# Reading the interface between a minibinder and a Fic family protein

The binder covers a largely helical surface of a Fic family protein from Pseudomonadota, where nonpolar side chains lie among charged residues and bordering loops. It is a 64-residue minibinder with three helices.

Target sequence: MDFSSPLRRCAAAPQIPRLLDVFERDCLAKYMPCRPDLDENLIRAIAVTHVEFILIHPFREGNGRLSRLLADVMAVQAGYVPLDYSSWERNKEAYFAAINQGLNCNYEPMEYWVRQALWT

Starting binder: MRRRLSDAEKRRALLHFLLEAAKKLESSDDDDEEEKEIIREILQKIDEAFGGASEAVEEILKRL

All structures and outcomes here are computed rather than measured, with each edit's effect inferred from a modelled interface. Edits always refer to the binder. Each trial modifies the current lead, the best design so far, which is initially the starting binder.

## Trial 1

Can E35L/I46V be expected to benefit engagement of the target? No, it is predicted to be detrimental. In binder helix 2, E35 forms a salt bridge with target R65, and I46 rests on target V73. Leucine cannot pair with a charge and valine has less reach, but the variant has no reliable pose to show which matters.

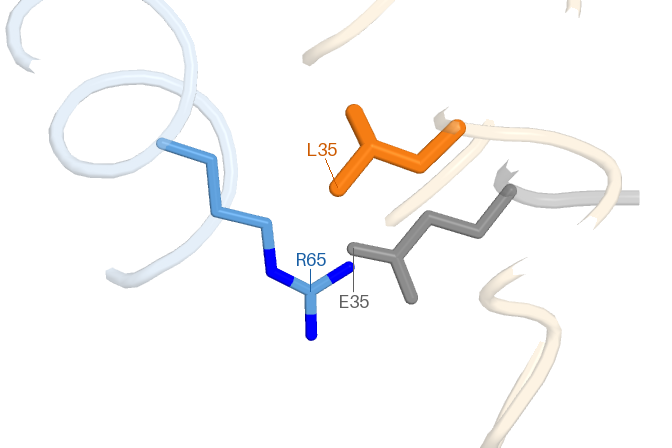
E35L is overlaid on the lead's pose near target R65, with the old side chain gray, the new one orange and target residues blue, as in every close-up. These views use one predicted model apiece and draw its polar contacts as dashes; the description keeps to bonds found in a majority of the models.

## Trial 2

Does L25F/F50H/A56V weaken or strengthen predicted binding? It weakens it. Binder L25 meets target L66, F50 meets target L28 and M32, and A56 meets target V73 and V76. The edits enlarge two side chains and make a nonpolar ring polar. Any could disturb these oily contacts, though the variant's placement is uncertain.

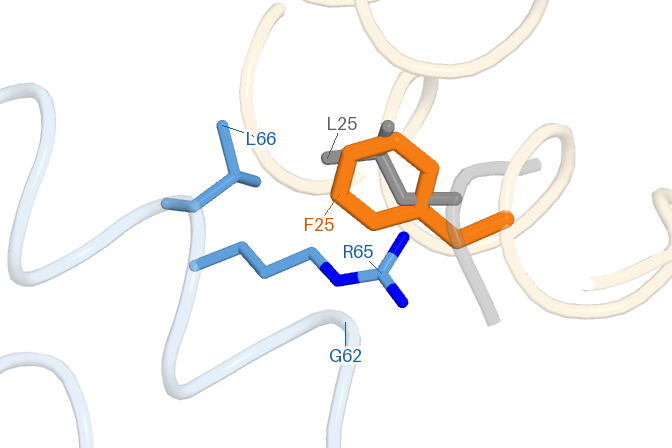
L25F is overlaid on the lead's pose beside target G62, R65 and L66.

## Trial 3

Is L15M/A56G expected to improve binding, or be a liability? It's a predicted liability. L15, in binder helix 1, lies against target L20 and F23. Methionine is more flexible, while glycine removes the methyl facing target V73 and V76 and may loosen binder helix 3. No dependable complex emerges.

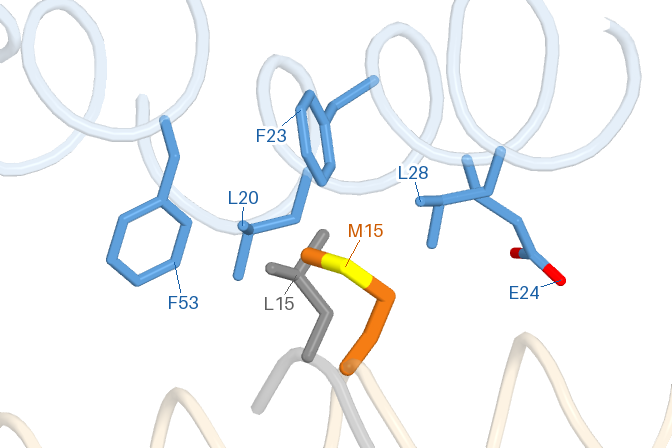
L15M is shown with target L20, F23, E24, L28 and F53.

## Trial 4

Is the E35A/I42L/A56L variant predicted to bind more tightly than the current lead? No, modelled binding is weaker. The edits remove the charge paired with target R65, reshape the side chain against target L66 and L69, and add bulk facing target V73 and V76. With the new contacts unresolved, the cause stays open.

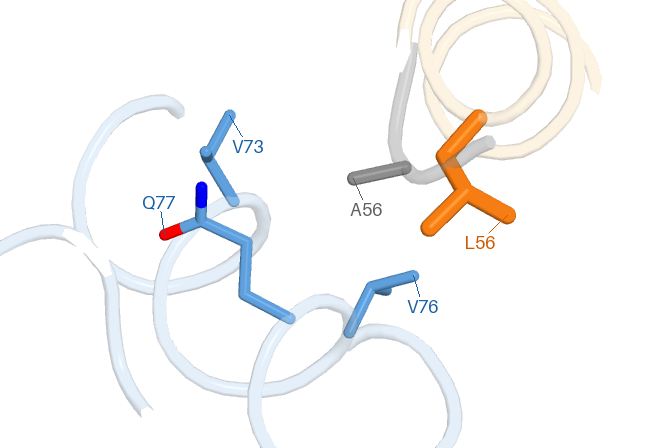
A56L is overlaid on the lead's pose near target V73, V76 and Q77.

## Trial 5

Can L15Y/R63M be regarded as beneficial in the prediction? No, it is strongly detrimental, and the model cannot place the binder reliably. Tyrosine may be too bulky where binder L15 meets target L20 and F23. Methionine, meanwhile, lacks the polar tip of binder R63, which lies against target P82.

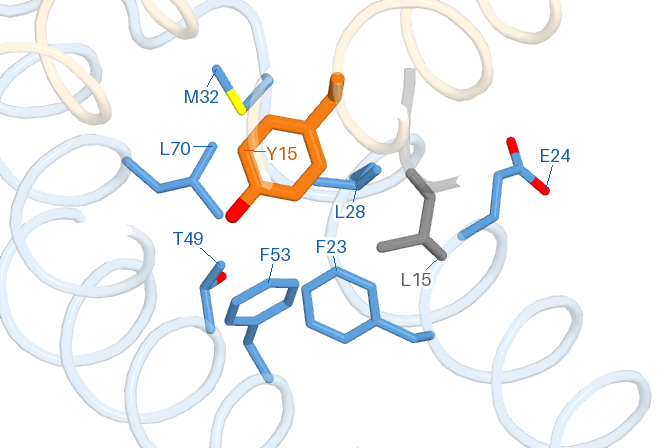
L15Y is overlaid on the lead's pose among target residues including F23, L28 and F53.

## Trial 6

Does A8Y/L19A/E59D weaken or strengthen modelled binding? It weakens it. Binder A8 only grazes target E24, whereas L19 contacts target L20 and H57, and E59 contacts target V76 and P82. Shortening those last two side chains plausibly sacrifices packing, although no trustworthy pose confirms this.

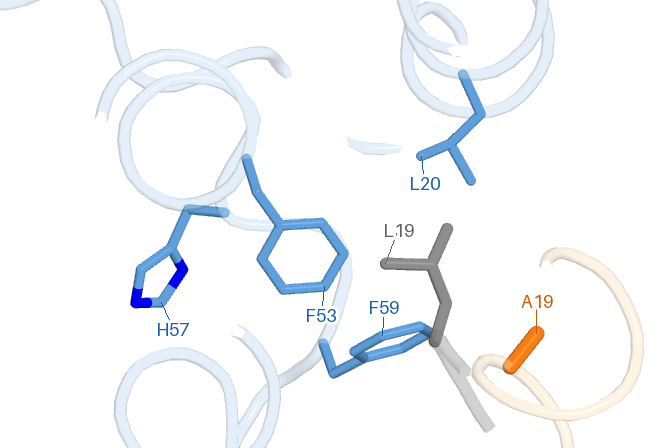
L19A is shown with target L20, F53, H57 and F59.

## Trial 7

Does L15K/A53D improve predicted binding, or is it a liability? It's a liability, and the binding arrangement becomes uncertain. Lysine brings charge to the nonpolar site by target L20 and F23, where shedding water would be costly. Aspartate adds another charge in a binder loop that merely brushes target Q77.

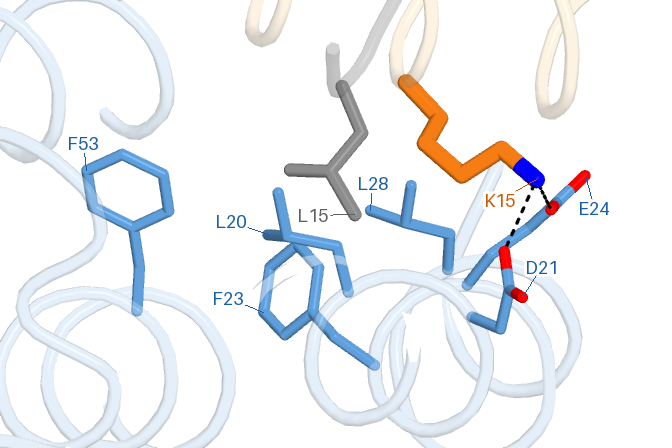
L15K is shown with target residues including L20, F23 and E24.

## Trial 8

Is the I42L/R63H variant expected to bind more tightly than the current lead? No, predicted binding is weaker. Leucine moves the branch point of the side chain facing target L66 and L69, and histidine shortens the reach toward target P82. Either might spoil the fit, but the new geometry is unclear.

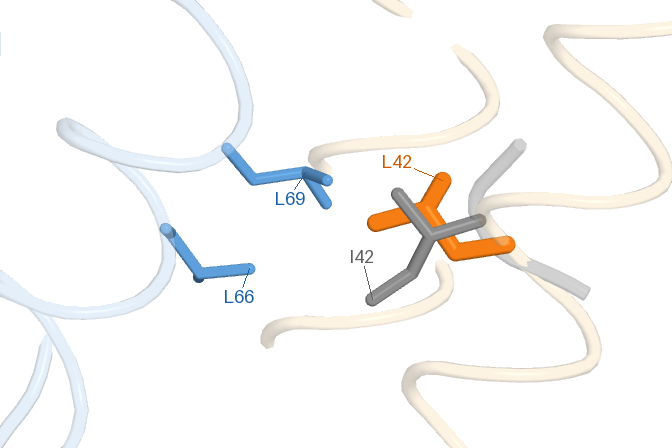
I42L is shown with target L66 and L69.

## Trial 9

Can A56L/K62E/R63K be expected to help engage the target? No, it is computed to be detrimental, with no settled pose. All three edits lie in binder helix 3, where K62 has no lasting target contact. Leucine may crowd target V73 and V76, while lysine keeps the charge near target P82 but loses arginine's broad, flat tip.

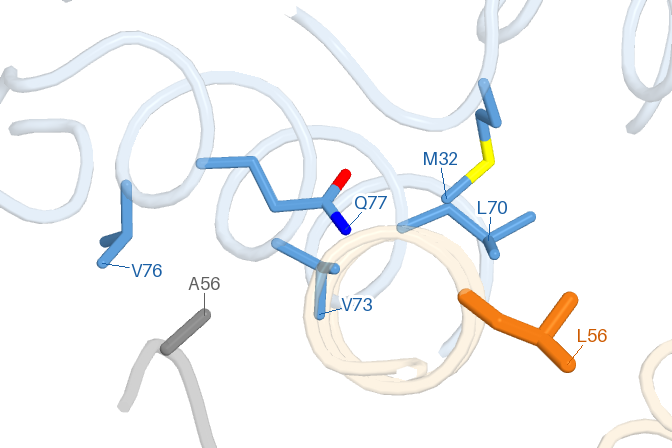
A56L is overlaid on the lead's pose near target residues including V73, V76 and Q77.

## Trial 10

Does E35K/I39M/I42V weaken or strengthen predicted binding? It strengthens it greatly, and this variant becomes the current lead. Binder position 35 trades its salt bridge with target R65 for one with target E61, while still lying against the like-charged R65. Binder M39 spans target R65, L66 and L69, where isoleucine met only L69. The smaller V42 leaves target L66 and just skims L69.

Elsewhere, binder L14 gains target M32 and L70, and D7 gains target P33. Binder L18, L19 and E59 lose target F53, H57 and V76, respectively. The binder seems to settle differently, and no single edit can take the credit.

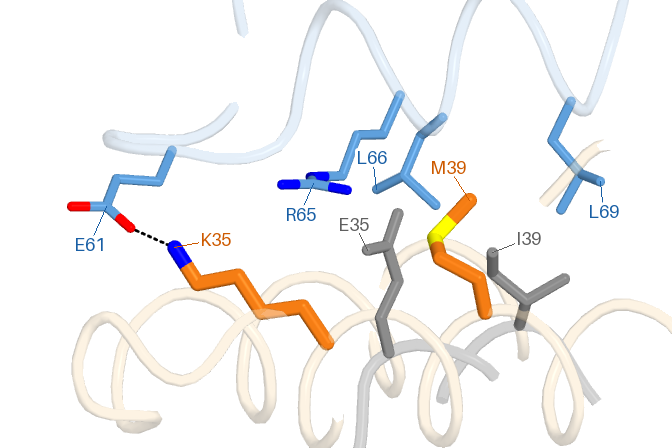
I39M and E35K are shown with target E61, R65, L66 and L69.

## Trial 11

Is L14A/F50Y expected to improve binding, or be a liability? It's a major predicted liability, leaving the binder without a credible placement. Alanine gives up the bulk with which binder L14 covers target M32 and L70. Tyrosine adds a hydroxyl where binder F50 meets target M32 and P33. Both may undermine the same nonpolar patch.

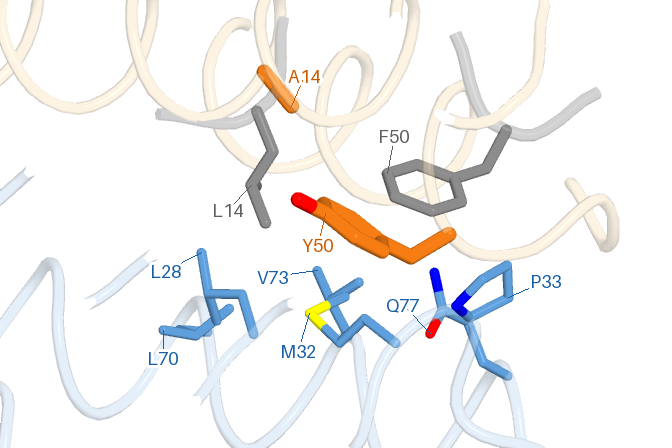
F50Y and L14A are overlaid on the lead's pose near target residues including M32, P33 and L70.

## Trial 12

Is the L15K/R63H variant predicted to bind more tightly than the current lead? No, modelled binding is far weaker, and the pose is unreliable. In the lead, binder L15 contacts target L20 and E24, and R63 hydrogen-bonds to the backbone of target P82 and L83. Lysine may suit the packing site poorly despite the nearby acid, and histidine may fall short of that backbone.

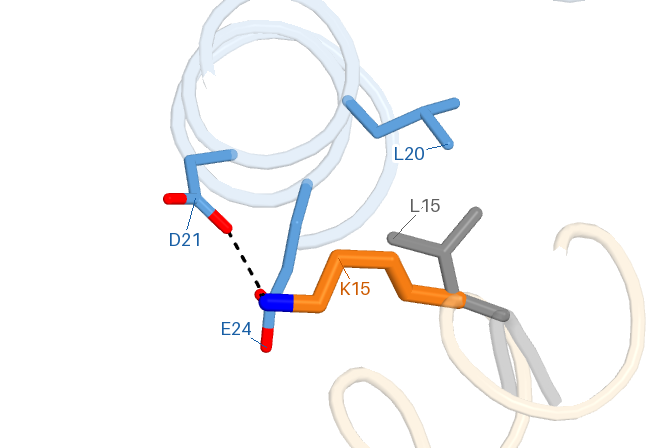
L15K is shown with target L20, D21 and E24.

## Trial 13

Can L18M/L19Y be regarded as beneficial for predicted engagement? Yes, it is beneficial, and both edits join the current lead. In binder helix 1, M18 reaches target F53 and L70 as well as the L66 that leucine touched. Y19 keeps target L20 and F59 and adds I16 and P17. A flexible chain and a broad ring appear to cover this nonpolar surface more fully.

Binder E26 also swaps a hydrogen bond to the backbone of target R60 for a salt bridge with that residue, while binder F50 loses target P33.

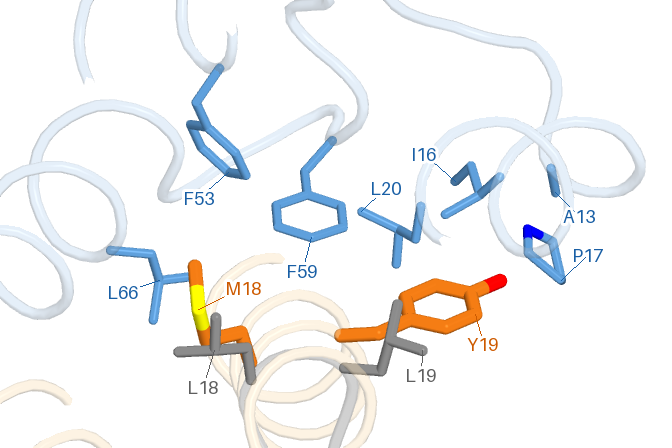
L19Y and L18M are shown with target residues including I16, P17, F53 and L66.

## Trial 14

Does L25E/K35E/R63V weaken or strengthen computed binding? It weakens it sharply, and no clear binding mode remains. Binder L25 sits at the fringe of target E61, G62, R65 and L66. Glutamates at binder positions 25 and 35 could attract target R65 but might be repelled by E61. Valine cannot reproduce the hydrogen bonds from binder R63 to the target backbone.

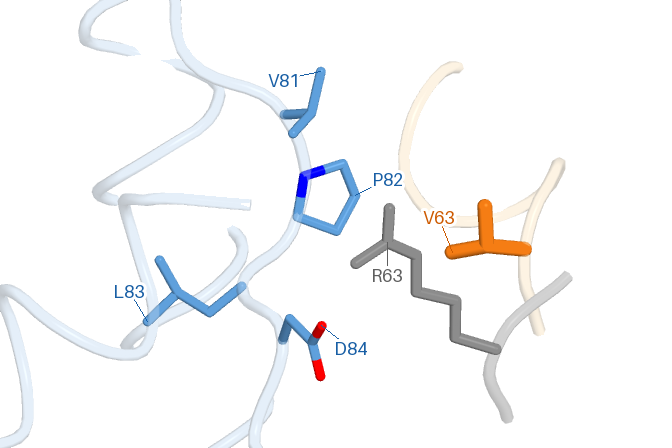
R63V is shown with target V81, P82, L83 and D84.

## Trial 15

Does A8S/A21T/A22R improve modelled binding, or is it a liability? It's a severe liability. In binder helix 1, A8 and A21 lightly touch target E24 and L66, respectively, and A22 sits against target F59. Arginine may not fit there, and serine and threonine favor helices less than alanine does. The variant's pose is too uncertain to separate these explanations.

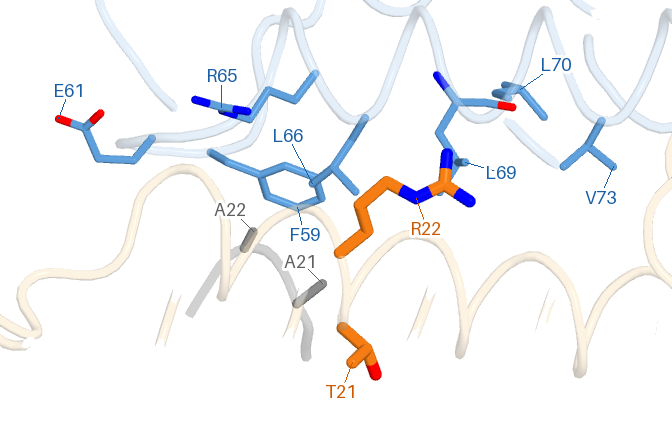
A22R and A21T are overlaid on the lead's pose near target residues including F59 and L66.

## Trial 16

Is the M18T/Y19M/D32L variant expected to bind more tightly than the current lead? No, predicted binding is much weaker, with no convincing complex. Short, polar threonine probably cannot span target F53, L66 and L70, and methionine lacks the ring that reaches target I16 and P17. Leucine also removes the charge that pairs binder D32 with target R65.

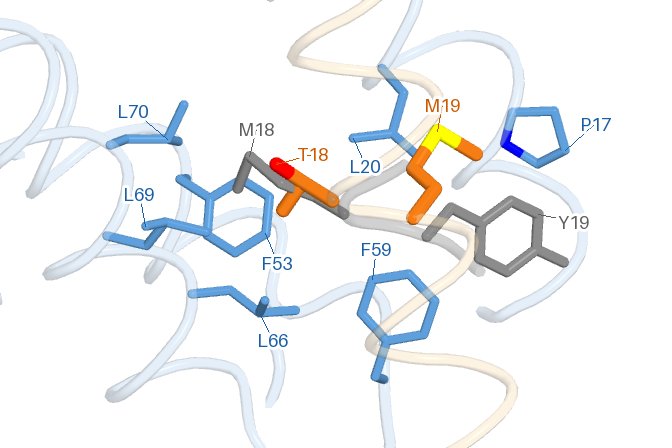
Y19M and M18T are shown with target residues including P17, L20, F53 and L66.

## Trial 17

Can R2F/M18L/A22G be expected to benefit engagement? No, it is predicted to be detrimental. Binder position 2 stays clear of the target either way. Leucine at binder position 18 keeps target L70 but loses F53 and L66, and G22 only glances off target F59 and L66.

Binder E26 gives up its salt bridge with target R60 for a backbone hydrogen bond and contact with F59, while binder D30 approaches the like-charged target E61. Thinner packing is a plausible cause, consistent with trial 13.

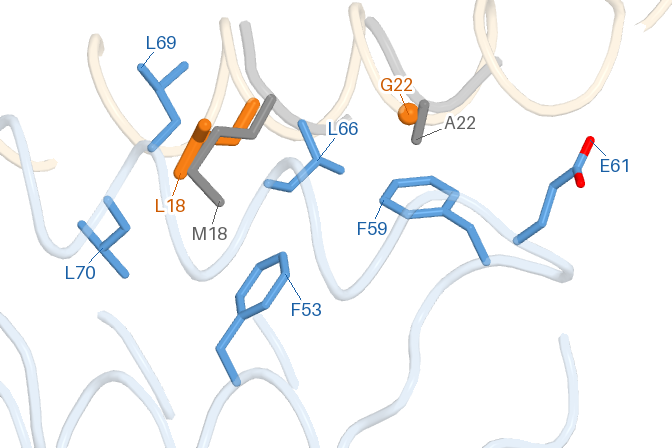
M18L and A22G are shown with target residues including F53, F59, L66 and L70.

## Trial 18

Does K35E/M39S/A56R weaken or strengthen predicted binding? It weakens it greatly, leaving the binder's position in doubt. Glutamate reverses the charge beside target R65 again, and serine is probably too small to cover target R65, L66 and L69. Arginine puts a long, charged chain where binder A56 meets target V76.

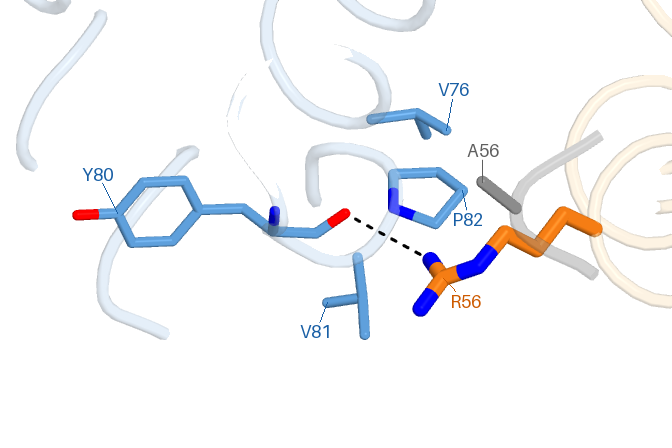
A56R is shown with target V76, Y80, V81 and P82.

## Trial 19

Is D7S/E26S/I46F expected to improve binding, or be a liability? It's a large predicted liability. Binder S7 loses target P33. S26 hydrogen-bonds to the backbone of target G62, but gives up glutamate's contacts with R60 and E61, including the R60 salt bridge. Binder F46 keeps target V73 and adds M32 and L70.

Binder L25 and V42 gain packing too, yet R11 and L14 lose their hold on target M32. The new ring may displace them, suggesting that added contacts can cost more useful ones.

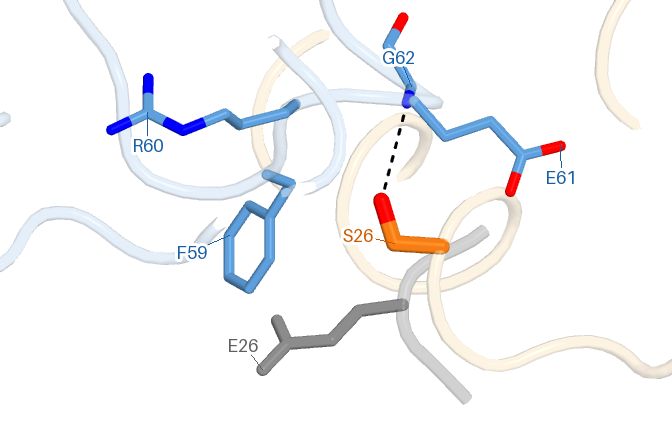
E26S is shown with target F59, R60, E61 and G62.

## What this target wants from a binder

The best design is the lead from trial 13, carrying L18M/L19Y/E35K/I39M/I42V. Its modelled interface is confident, and its predicted binding is far better than the starting binder's.

Final binder: MRRRLSDAEKRRALLHFMYEAAKKLESSDDDDEEKKEIMREVLQKIDEAFGGASEAVEEILKRL

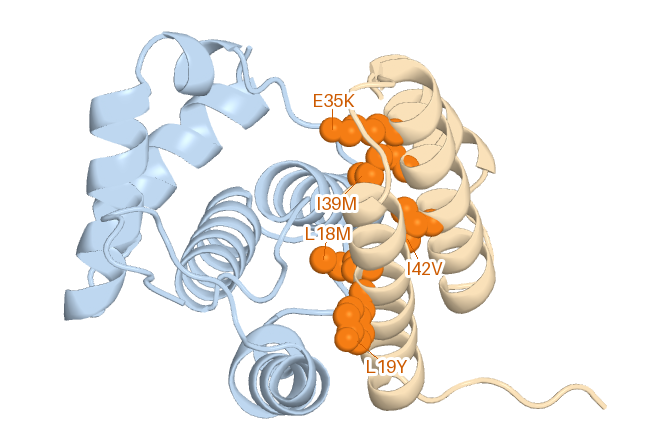
The final complex shows the target in pale blue and the binder in pale orange, with side chains that differ from the start as orange spheres.

Because every trial combines edits, preferences at single positions are inferences. The predictions favor a nonpolar core on binder helix 1: leucines at 14 and 15 against target M32, L70, F23 and L28, methionine at 18 reaching target F53 and L66, and tyrosine at 19 over target I16, P17, L20 and F59.

On binder helix 2, they favor K35, a long M39 and a small V42 as a set, facing target R65, L66 and L69. The salt bridge from K35 to target E61 is absent from the final model, so it may not explain the preference. Binder I46 covers target V73, and F50 covers M32. Small alanines suit binder positions 22 and 56, against target F59 and V76.

Around this core, binder R11, E26 and D32 pair with target E24, R60 and R65, respectively, and binder R63 hydrogen-bonds to the backbone of target P82 and L83.

The predictions argue against charge at binder position 15, short side chains at 14, 18, 19 or 39, added bulk at 22, 46 or 56, polar rings at 50, a return to glutamate at 35, and replacing R63.